# Side-chain swaps in a minibinder against a LuxR family regulator

The starting design is a 91-residue helical minibinder with no reliably predicted position on its target, a LuxR family transcriptional regulator from Geoalkalibacter.

Target sequence: MKIKVLFADDHAVFHECVKALFSPEENIQVIATASDGRTAVRLARELKPDVIVMDLSMPVLNGIDATRQIIAENSAAKVLALSSHKDRKTILSALKAGARGYVVKDAAIAELLQAIEAVGSGRMYLSSHIIDQVIDSLLVGDEDPAREASPLDRLSAREREILQLLAEGRNAREVAKMLSVSPKTIESHRHNIMQKLGVESSSDLIRLAIREGLTTL

Starting binder: SNHDLEIFKKLIQFLSNIWKLRKKFGDEINIELLEQAAKKTVQAIVEIDVELFEEQMKVFERMAEKASPKARKVIEEAIKKARETLRLVQQ

Modelled complex:
């Protein structure tokens, strides 16, 4: 039986490369692709893939928050994080969100195939190189790993989604349209976000969102 | 979500105990051996390598035998969390 894969990445050329490279694979079938995190969440809900390969740096809804939403709706969902980043913070955020594996985009296609098979069978996947980098950073860090927190942890999932859209340059009207709410509702959320984060200006809010890795712009 | 989040929580609790040993008991613990054993433990959990896992548990047990009572308690808690994590991953 083939492993049904949803592939979420915002680069169309990468989608075509993945489809071409996986076509001869008898064990893996890419059943859908998504170019943003909201589409990834919707397709995961509708299609119930065996594995979701989730790019962490997607527009609209980043892959970490998309992973949280998918797993909250379906605890059996299996997410393999895919990222160009090797840093401790990104890897840990993906695992904390419930990802069962992590692969860097520069990895050979054979590693990606191996990771999909491992996660599809219910196993975790982290290469030994990634394990070494993460563990070294955690063990020598100044903070207890159990107590490491982001200011963004104080926000609700909806508040983080709204913050990302604003940080990506959308105004309240545009965000309201995308989320099917009123612009007044978005302004209310923006006010609450600023209060929770202790920031006084929109520019400081955007800088904090980028610093904390919510989006990269 | 509950199963995967519980695995993550137990793994983080294991790493927190290793961090405490390094930061609070570093003068009485072989830090290089501690860090090496911790890395191999995580690798063994990820790969479900029971033989490698048990090898590392023996390393921690030997450390606990030579440790002060306070450090020994932390090492024993680390072992407990590692075993709980492996159990969850095997499910």
């Amino acid at each position: 039986m083939k492993i049904k894969v949803l592939f979420a990445d915002d680069h169309a050329v990468f989608h075509e490369c993945v489809k071409a490279l996986f076509s001869p694979e008898e064990n893996i079938q890419v059943i859908a692709t998504a170019s943003d995190g909201r589409t990834a969440v919707r397709l995961a809900r509708e299609l119930k893939p065996d594995v979701i390969v989730m790019d962490l740096s997607m527009p609209v809804l980043n892959g970490i928050d998309a992973t949280r939403q998918i797993i909250a709706e379906n605890s059996a969902a299996k997410v393999l994080a895919l990222s160009s980043h090797k840093d401790r913070k990104t890897i840990l955020s993906a695992l904390k969100a419930g990802a069962r594996g992590y692969v860097v985009k520069d990895a050979a296609i054979a590693e990606l195939l191996q990771a999909i098979e491992a996660v599809g069978s219910g196993r975790m996947y982290l290469s030994s190189h990634i394990i070494d980098q993460v563990i070294d950073s955690l063990l020598v860090g100044d903070e207890d790993p159990a107590r490491e927190a982001s200011p963004l942890d104080r926000l609700s999932a909806r508040e983080r989604e709204i913050l990302q859209l604003l940080a990506e340059g959308r105004n309240a009207r545009e965000v309201a349209k995308m989320l099917s709410v009123s612009p007044k509702t978005i302004e209310s959320h923006r006010h609450n976000i600023m209060q929770k984060l202790g920031v006084e200006s929109s520019s400081d809010l955007i800088r904090l969102a980028i610093r904390e890795g919510l989006t990269t712009l | 979500s509950n199963h995967d989040l519980e695995i993550f929580k137990k793994l983080i609790q294991f790493l927190s105990n290793i961090w405490k040993l390094r930061k609070k008991f570093g003068d009485e613990i072989n830090i290089e051996l501690l860090e090496q054993a911790a890395k191999k433990t995580v690798q063994a959990i990820v790969e479900i390598d029971v033989e490698l896992f048990e090898e590392q548990m023996k390393v921690f047990e030997r450390m606990a035998e030579k440790a002060s009572p306070k450090a020994r308690k932390v090492i024993e808690e680390a072992i407990k969390k590692a075993r709980e994590t492996l159990r969850l991953v095997q499910q």

All structures here are computed, and every outcome is judged from a modelled interface rather than measured. Each step makes one swap in the best design so far.

## Step 1: K23M

Binder K23, in helix 1, has no assignable partners while the pose is unsettled. With methionine there, the design is predicted to bind less strongly than the start. Its placement stays uncertain, so contacts cannot explain the cost of removing this charge.

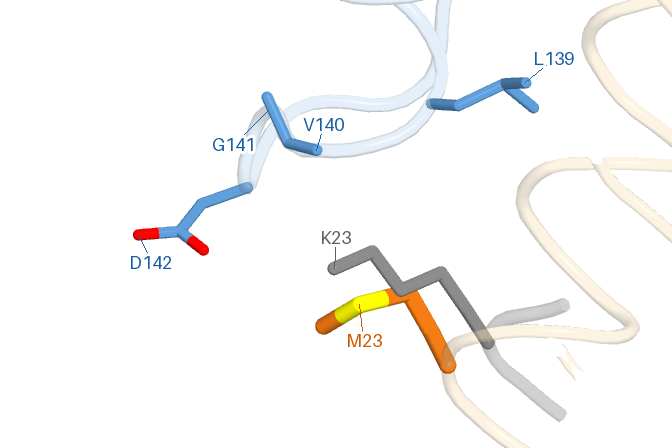
K23M, with the old side chain gray, the new one orange, and target L139, V140, G141 and D142 blue. Throughout, dashed lines are the polar contacts of just the one model drawn; the description keeps to bonds found in a majority of the models.

## Step 2: L5W

Binder L5 lies early in helix 1, also without dependable contacts. The tryptophan variant gives a predicted affinity loss. The large ring brings no definite docking, and the cause of the loss is unclear.

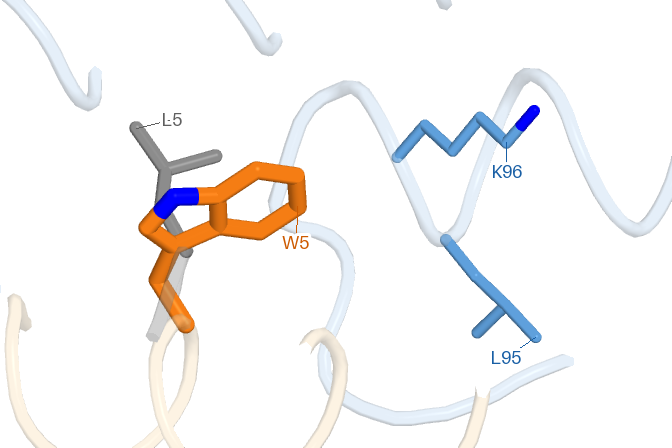
L5W beside target L95 and K96.

## Step 3: A38Q

This swap lengthens binder A38, a helix 2 residue with no established partner, into a polar glutamine. The result is likely a poorer binder than the start. Neither version docks convincingly enough to show why.

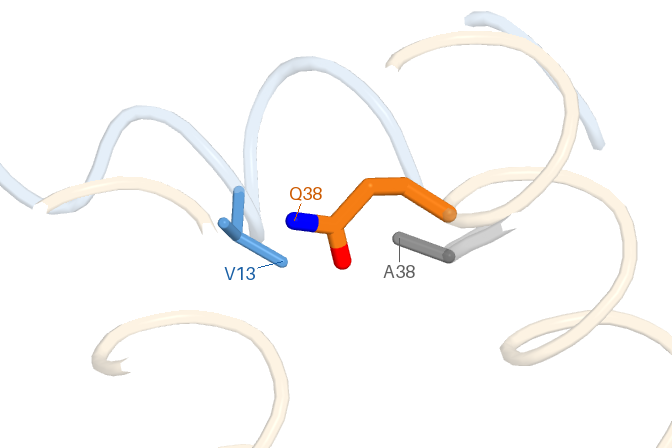
A38Q near target V13, with the old binder laid onto the new pose.

## Step 4: R22L

Leucine replaces the long, charged binder R22 in helix 1, whose contacts are likewise undetermined. Binding is predicted to weaken. There is still no trustworthy interface to interpret, and arginine stays.

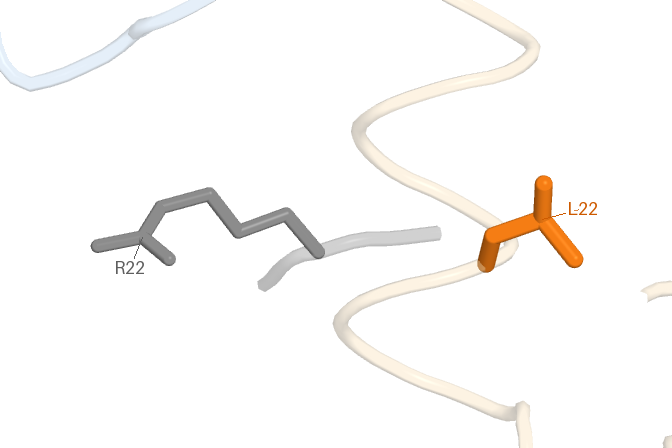
R22L, with the old binder laid onto the new pose and no target residue close enough to draw.

## Step 5: E47A

Binder E47, at the end of helix 2 and with no known partner, is trimmed to alanine. Predicted affinity is about level with the start. Removing this acid leaves the placement unresolved, and the start remains the best design so far.

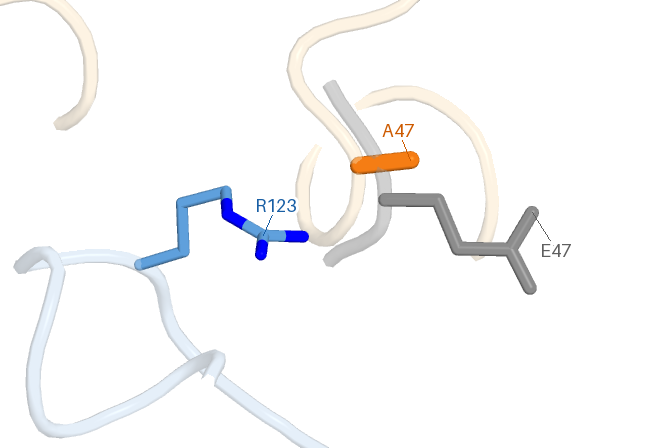
E47A beside target R123.

## Step 6: D4N

Binder D4 in helix 1, again without assignable contacts, becomes a neutral amide of nearly the same shape. This is likely a far better binder than the start, and the swap is carried forward.

The design now takes a definite pose. Binder N4 hydrogen bonds to the backbone of target G98 and to target R100, resting against both. Asparagine can donate a hydrogen bond to a backbone carbonyl, which a charged aspartate cannot, and it is less costly to bury. Either property could explain the preference, even beside an arginine.

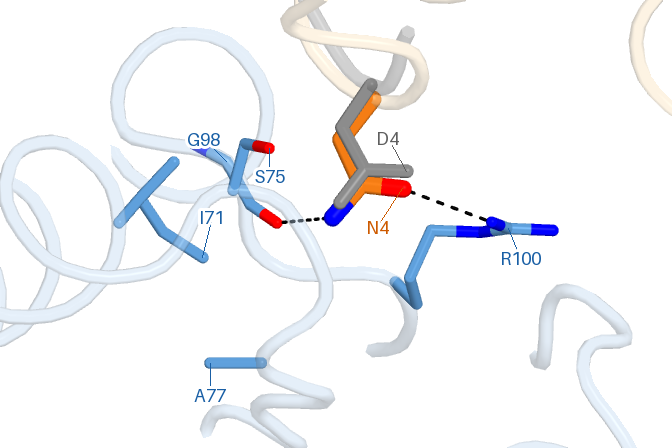
D4N among target I71, S75, A77, G98 and R100.

## Step 7: N2F

Binder N2, in the loop before helix 1, only grazes target I71 and S75. The phenylalanine variant is predicted to bind far less strongly than the best design so far. The defined pose disappears, perhaps because a bulky ring is hard to fit so near the hydrogen bonds of binder N4.

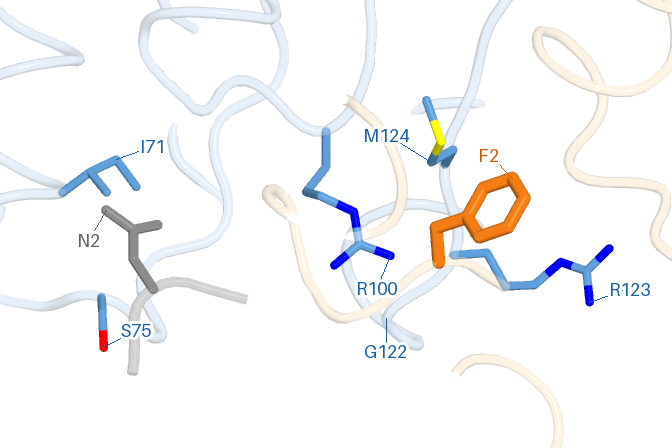
N2F laid onto the earlier design's pose, with target I71, S75, R100, G122, R123 and M124.

## Step 8: F8D

Binder F8 in helix 1 lies against target L92, L95 and K96. Swapping it for aspartate leaves predicted affinity about the same, and F8 is retained.

Binder D8 still touches target L95 and forms a salt bridge with target R100. Binder I12 trades target P145 for K96 and A146, while binder N4 loses its bond to the target G98 backbone and binder V46 leaves target Y125. The new charge pair plausibly offsets these losses.

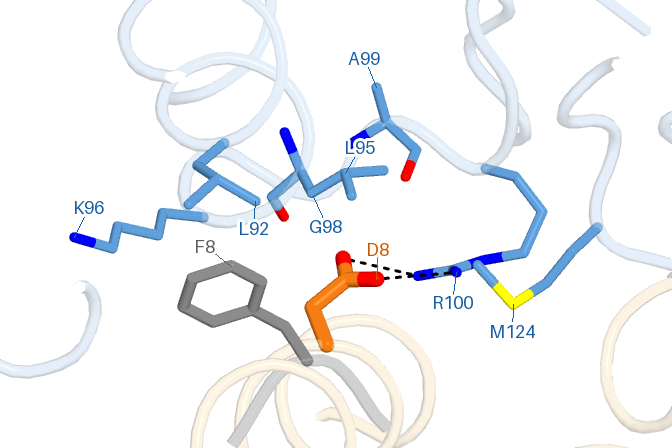
F8D with target L92, L95, K96, R100 and their neighbours.

## Step 9: I18F

Binder I18 in helix 1 makes only glancing contact with target L139. Phenylalanine here likely makes a far poorer binder. The variant has no dependable pose. Since isoleucine offers the target so little, the ring may instead be upsetting the binder's own packing.

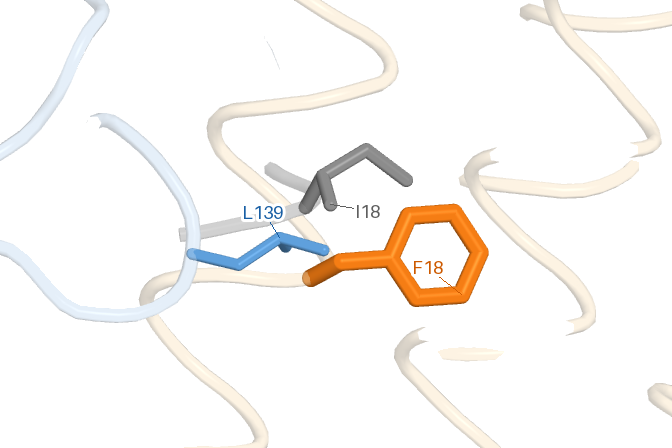
I18F beside target L139.

## Step 10: V42L

Binder V42 in helix 2 rests on target I131, and leucine adds one carbon. The variant is predicted to bind more strongly than the best design so far, so V42L is carried forward with D4N.

Binder L42 reaches both I131 and I135 on the target. Binder L15 also gains contact with target L92 and V134, and binder K39 with target I131. The longer side chain seems to fill this hydrophobic patch better and help both helices settle.

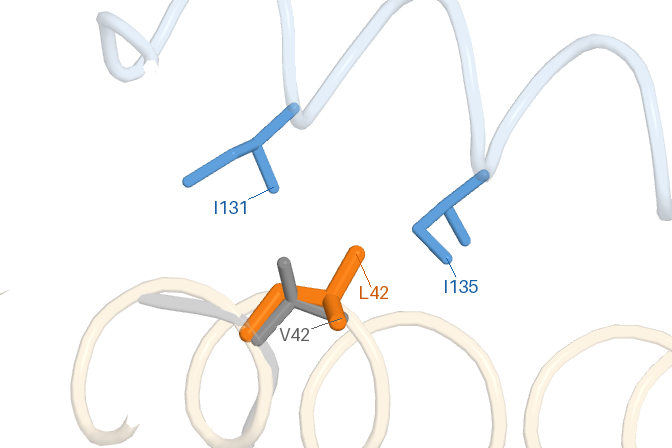
V42L against target I131 and I135.

## Step 11: E35R

Binder E35 in helix 2 leans on target L139 and sits near the like charge of target D136. Reversing its charge with arginine gives a large predicted affinity loss.

Binder R35 does form a salt bridge with target D136, but the pose shifts. Binder F8 picks up target M124 and L126, and binder W19 picks up target L139. Meanwhile, binder N4 loses its packing against target G98 and R100 and its hydrogen bond to R100. That disruption probably outweighs the improved charge pairing.

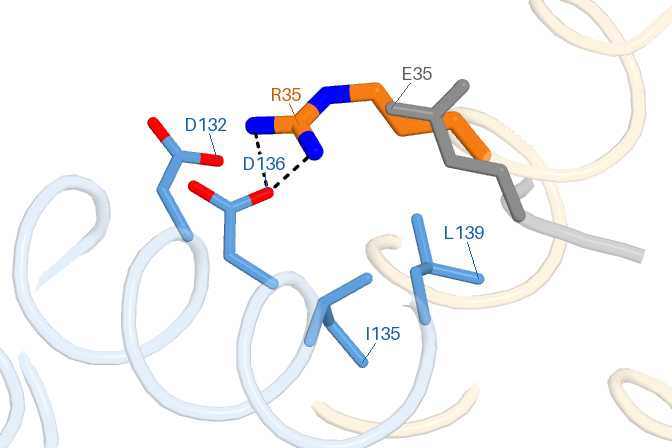
E35R with target D132, I135, D136 and L139.

## Step 12: F8N

Binder F8, still against target L92, L95 and K96, now becomes asparagine. The variant is likely on par with the best design so far and is not adopted.

Binder N8 touches target L95 and hydrogen bonds to the backbone of target L95 and A99. Further bonds to the target backbone run from binder N2 to I71 and from binder N4 to S75 and A77. However, binder I12, L15 and V46 lose target P145, L92 and Y125, respectively. As with aspartate, polar contacts appear to compensate for lost packing.

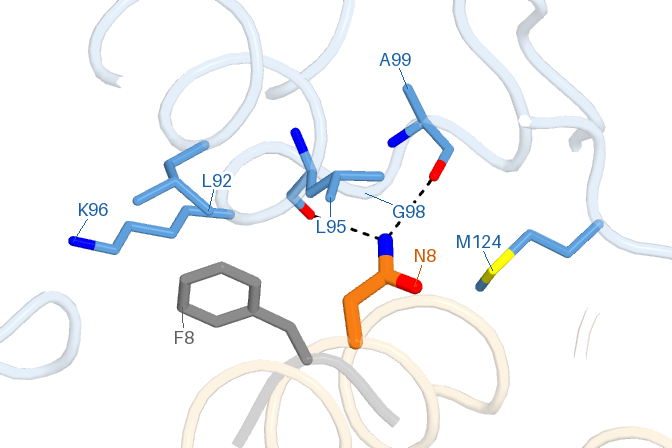
F8N with target L92, L95, K96, A99 and their neighbours.

## Step 13: H3Y

Binder H3, at the start of helix 1, just brushes target R100. With tyrosine, the design is expected to bind far less strongly. It can no longer be placed reliably, so crowding near binder N4 is only a possible explanation.

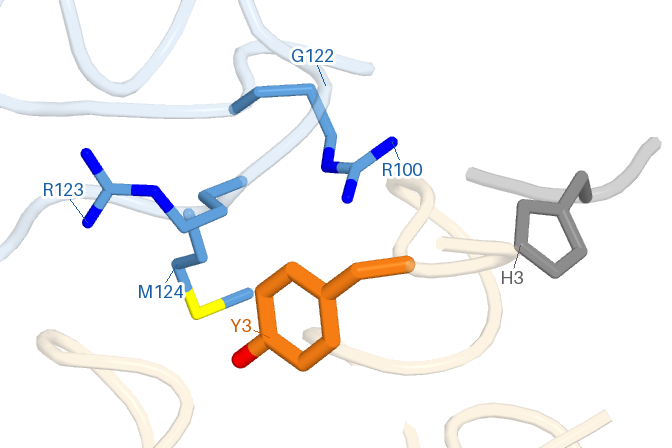
H3Y laid onto the earlier design's pose, with target R100, G122, R123 and M124.

## Step 14: L42I

Binder L42, which spans target I131 and I135, is swapped for its isomer. Predicted affinity falls. Isoleucine keeps both partners, but binder A38 loses contact with target I135. Valine and isoleucine both branch next to the backbone and both trail leucine, suggesting that branching farther out fits this patch better.

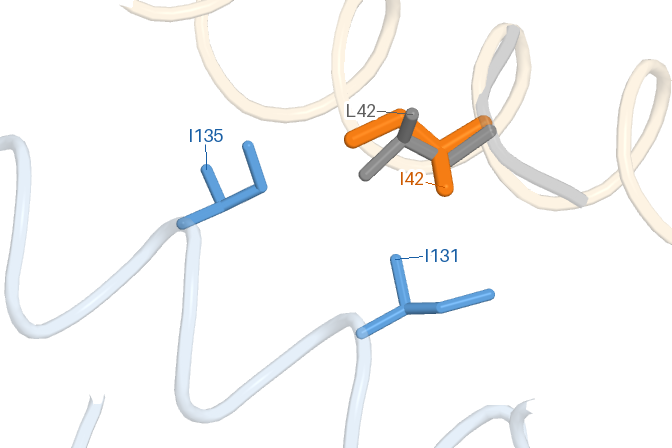
L42I against target I131 and I135.

## Step 15: L34E

Binder L34 in helix 2 has marginal contact with target L139. Glutamate here likely gives a far poorer binder, and the docking becomes uncertain. The charge may disturb the binder's hydrophobic packing or be repelled by this acidic stretch of the target.

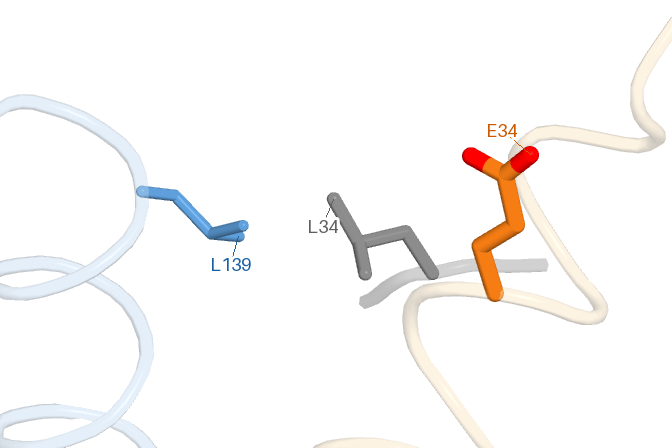
L34E beside target L139.

## Step 16: S16Q

Binder S16 in helix 1 hydrogen bonds to target D144. The glutamine variant is predicted to bind far more weakly than the best design so far. Yet it keeps that bond and adds packing against target D144, P145 and A146. The contacts do not explain the drop, though a longer side chain might strain against this loop.

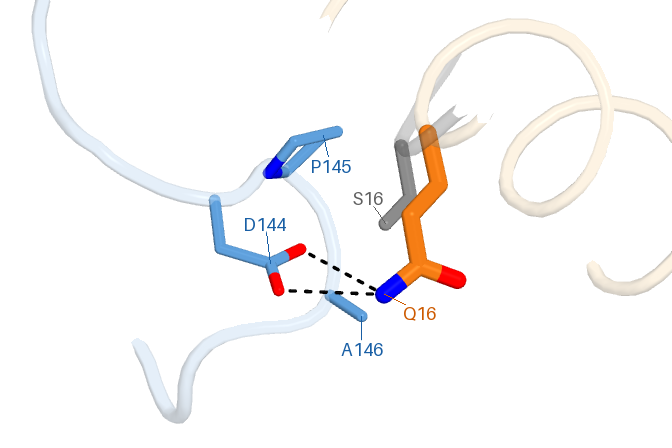
S16Q with target D144, P145 and A146.

## The resulting design: D4N/V42L

The best design overall is D4N/V42L, with a confidently modelled interface and far better predicted binding than the start.

Final binder: SNHNLEIFKKLIQFLSNIWKLRKKFGDEINIELLEQAAKKTLQAIVEIDVELFEEQMKVFERMAEKASPKARKVIEEAIKKARETLRLVQQ

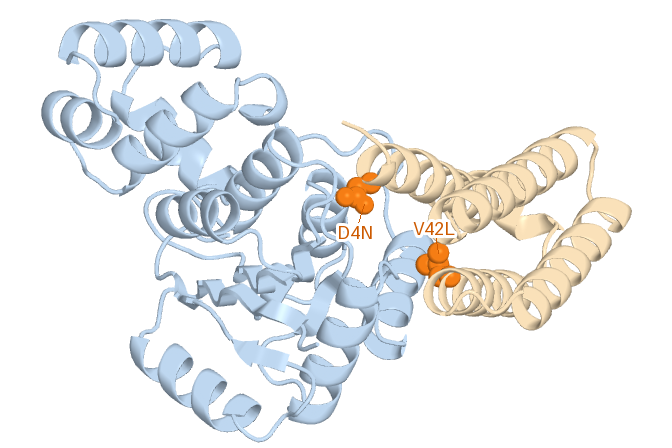
The whole D4N/V42L complex, with the target pale blue, the binder pale orange and the changed side chains as orange spheres.

## What this target wants from a binder

The predictions favor a neutral amide at binder position 4, bonding to target G98 and R100, and leucine at position 42, covering target I131 and I135. Binder position 8 is more permissive: phenylalanine, aspartate and asparagine fare similarly through different contacts.

The modelled interface also uses nonpolar side chains, mostly untested by swaps. Binder I12 meets target P145 and A146, binder L15 meets target L92, V134 and L138, and binder A38 meets target I135. Binder V46 covers target M124 through L126, with binder I48 against target R123.

Along the target's acidic loop, binder S16 bonds to D144, binder K23 pairs with D142, and binder W19 lies across the loop while bonding to the G141 and E143 backbone. Nearby, binder R22 bonds to the target L139 backbone, and binder K39 forms salt bridges with target D132 and D136.

On the binder, the predictions favor keeping positions 16 and 38 small and 22 and 23 basic, although the swaps at 22, 23 and 38 precede a defined pose. They disfavor larger aromatics at 2, 3, 5 and 18, glutamate at 34 and arginine at 35. An extra salt bridge or added packing can still accompany weaker predicted binding, so each swap needs judging across the whole interface.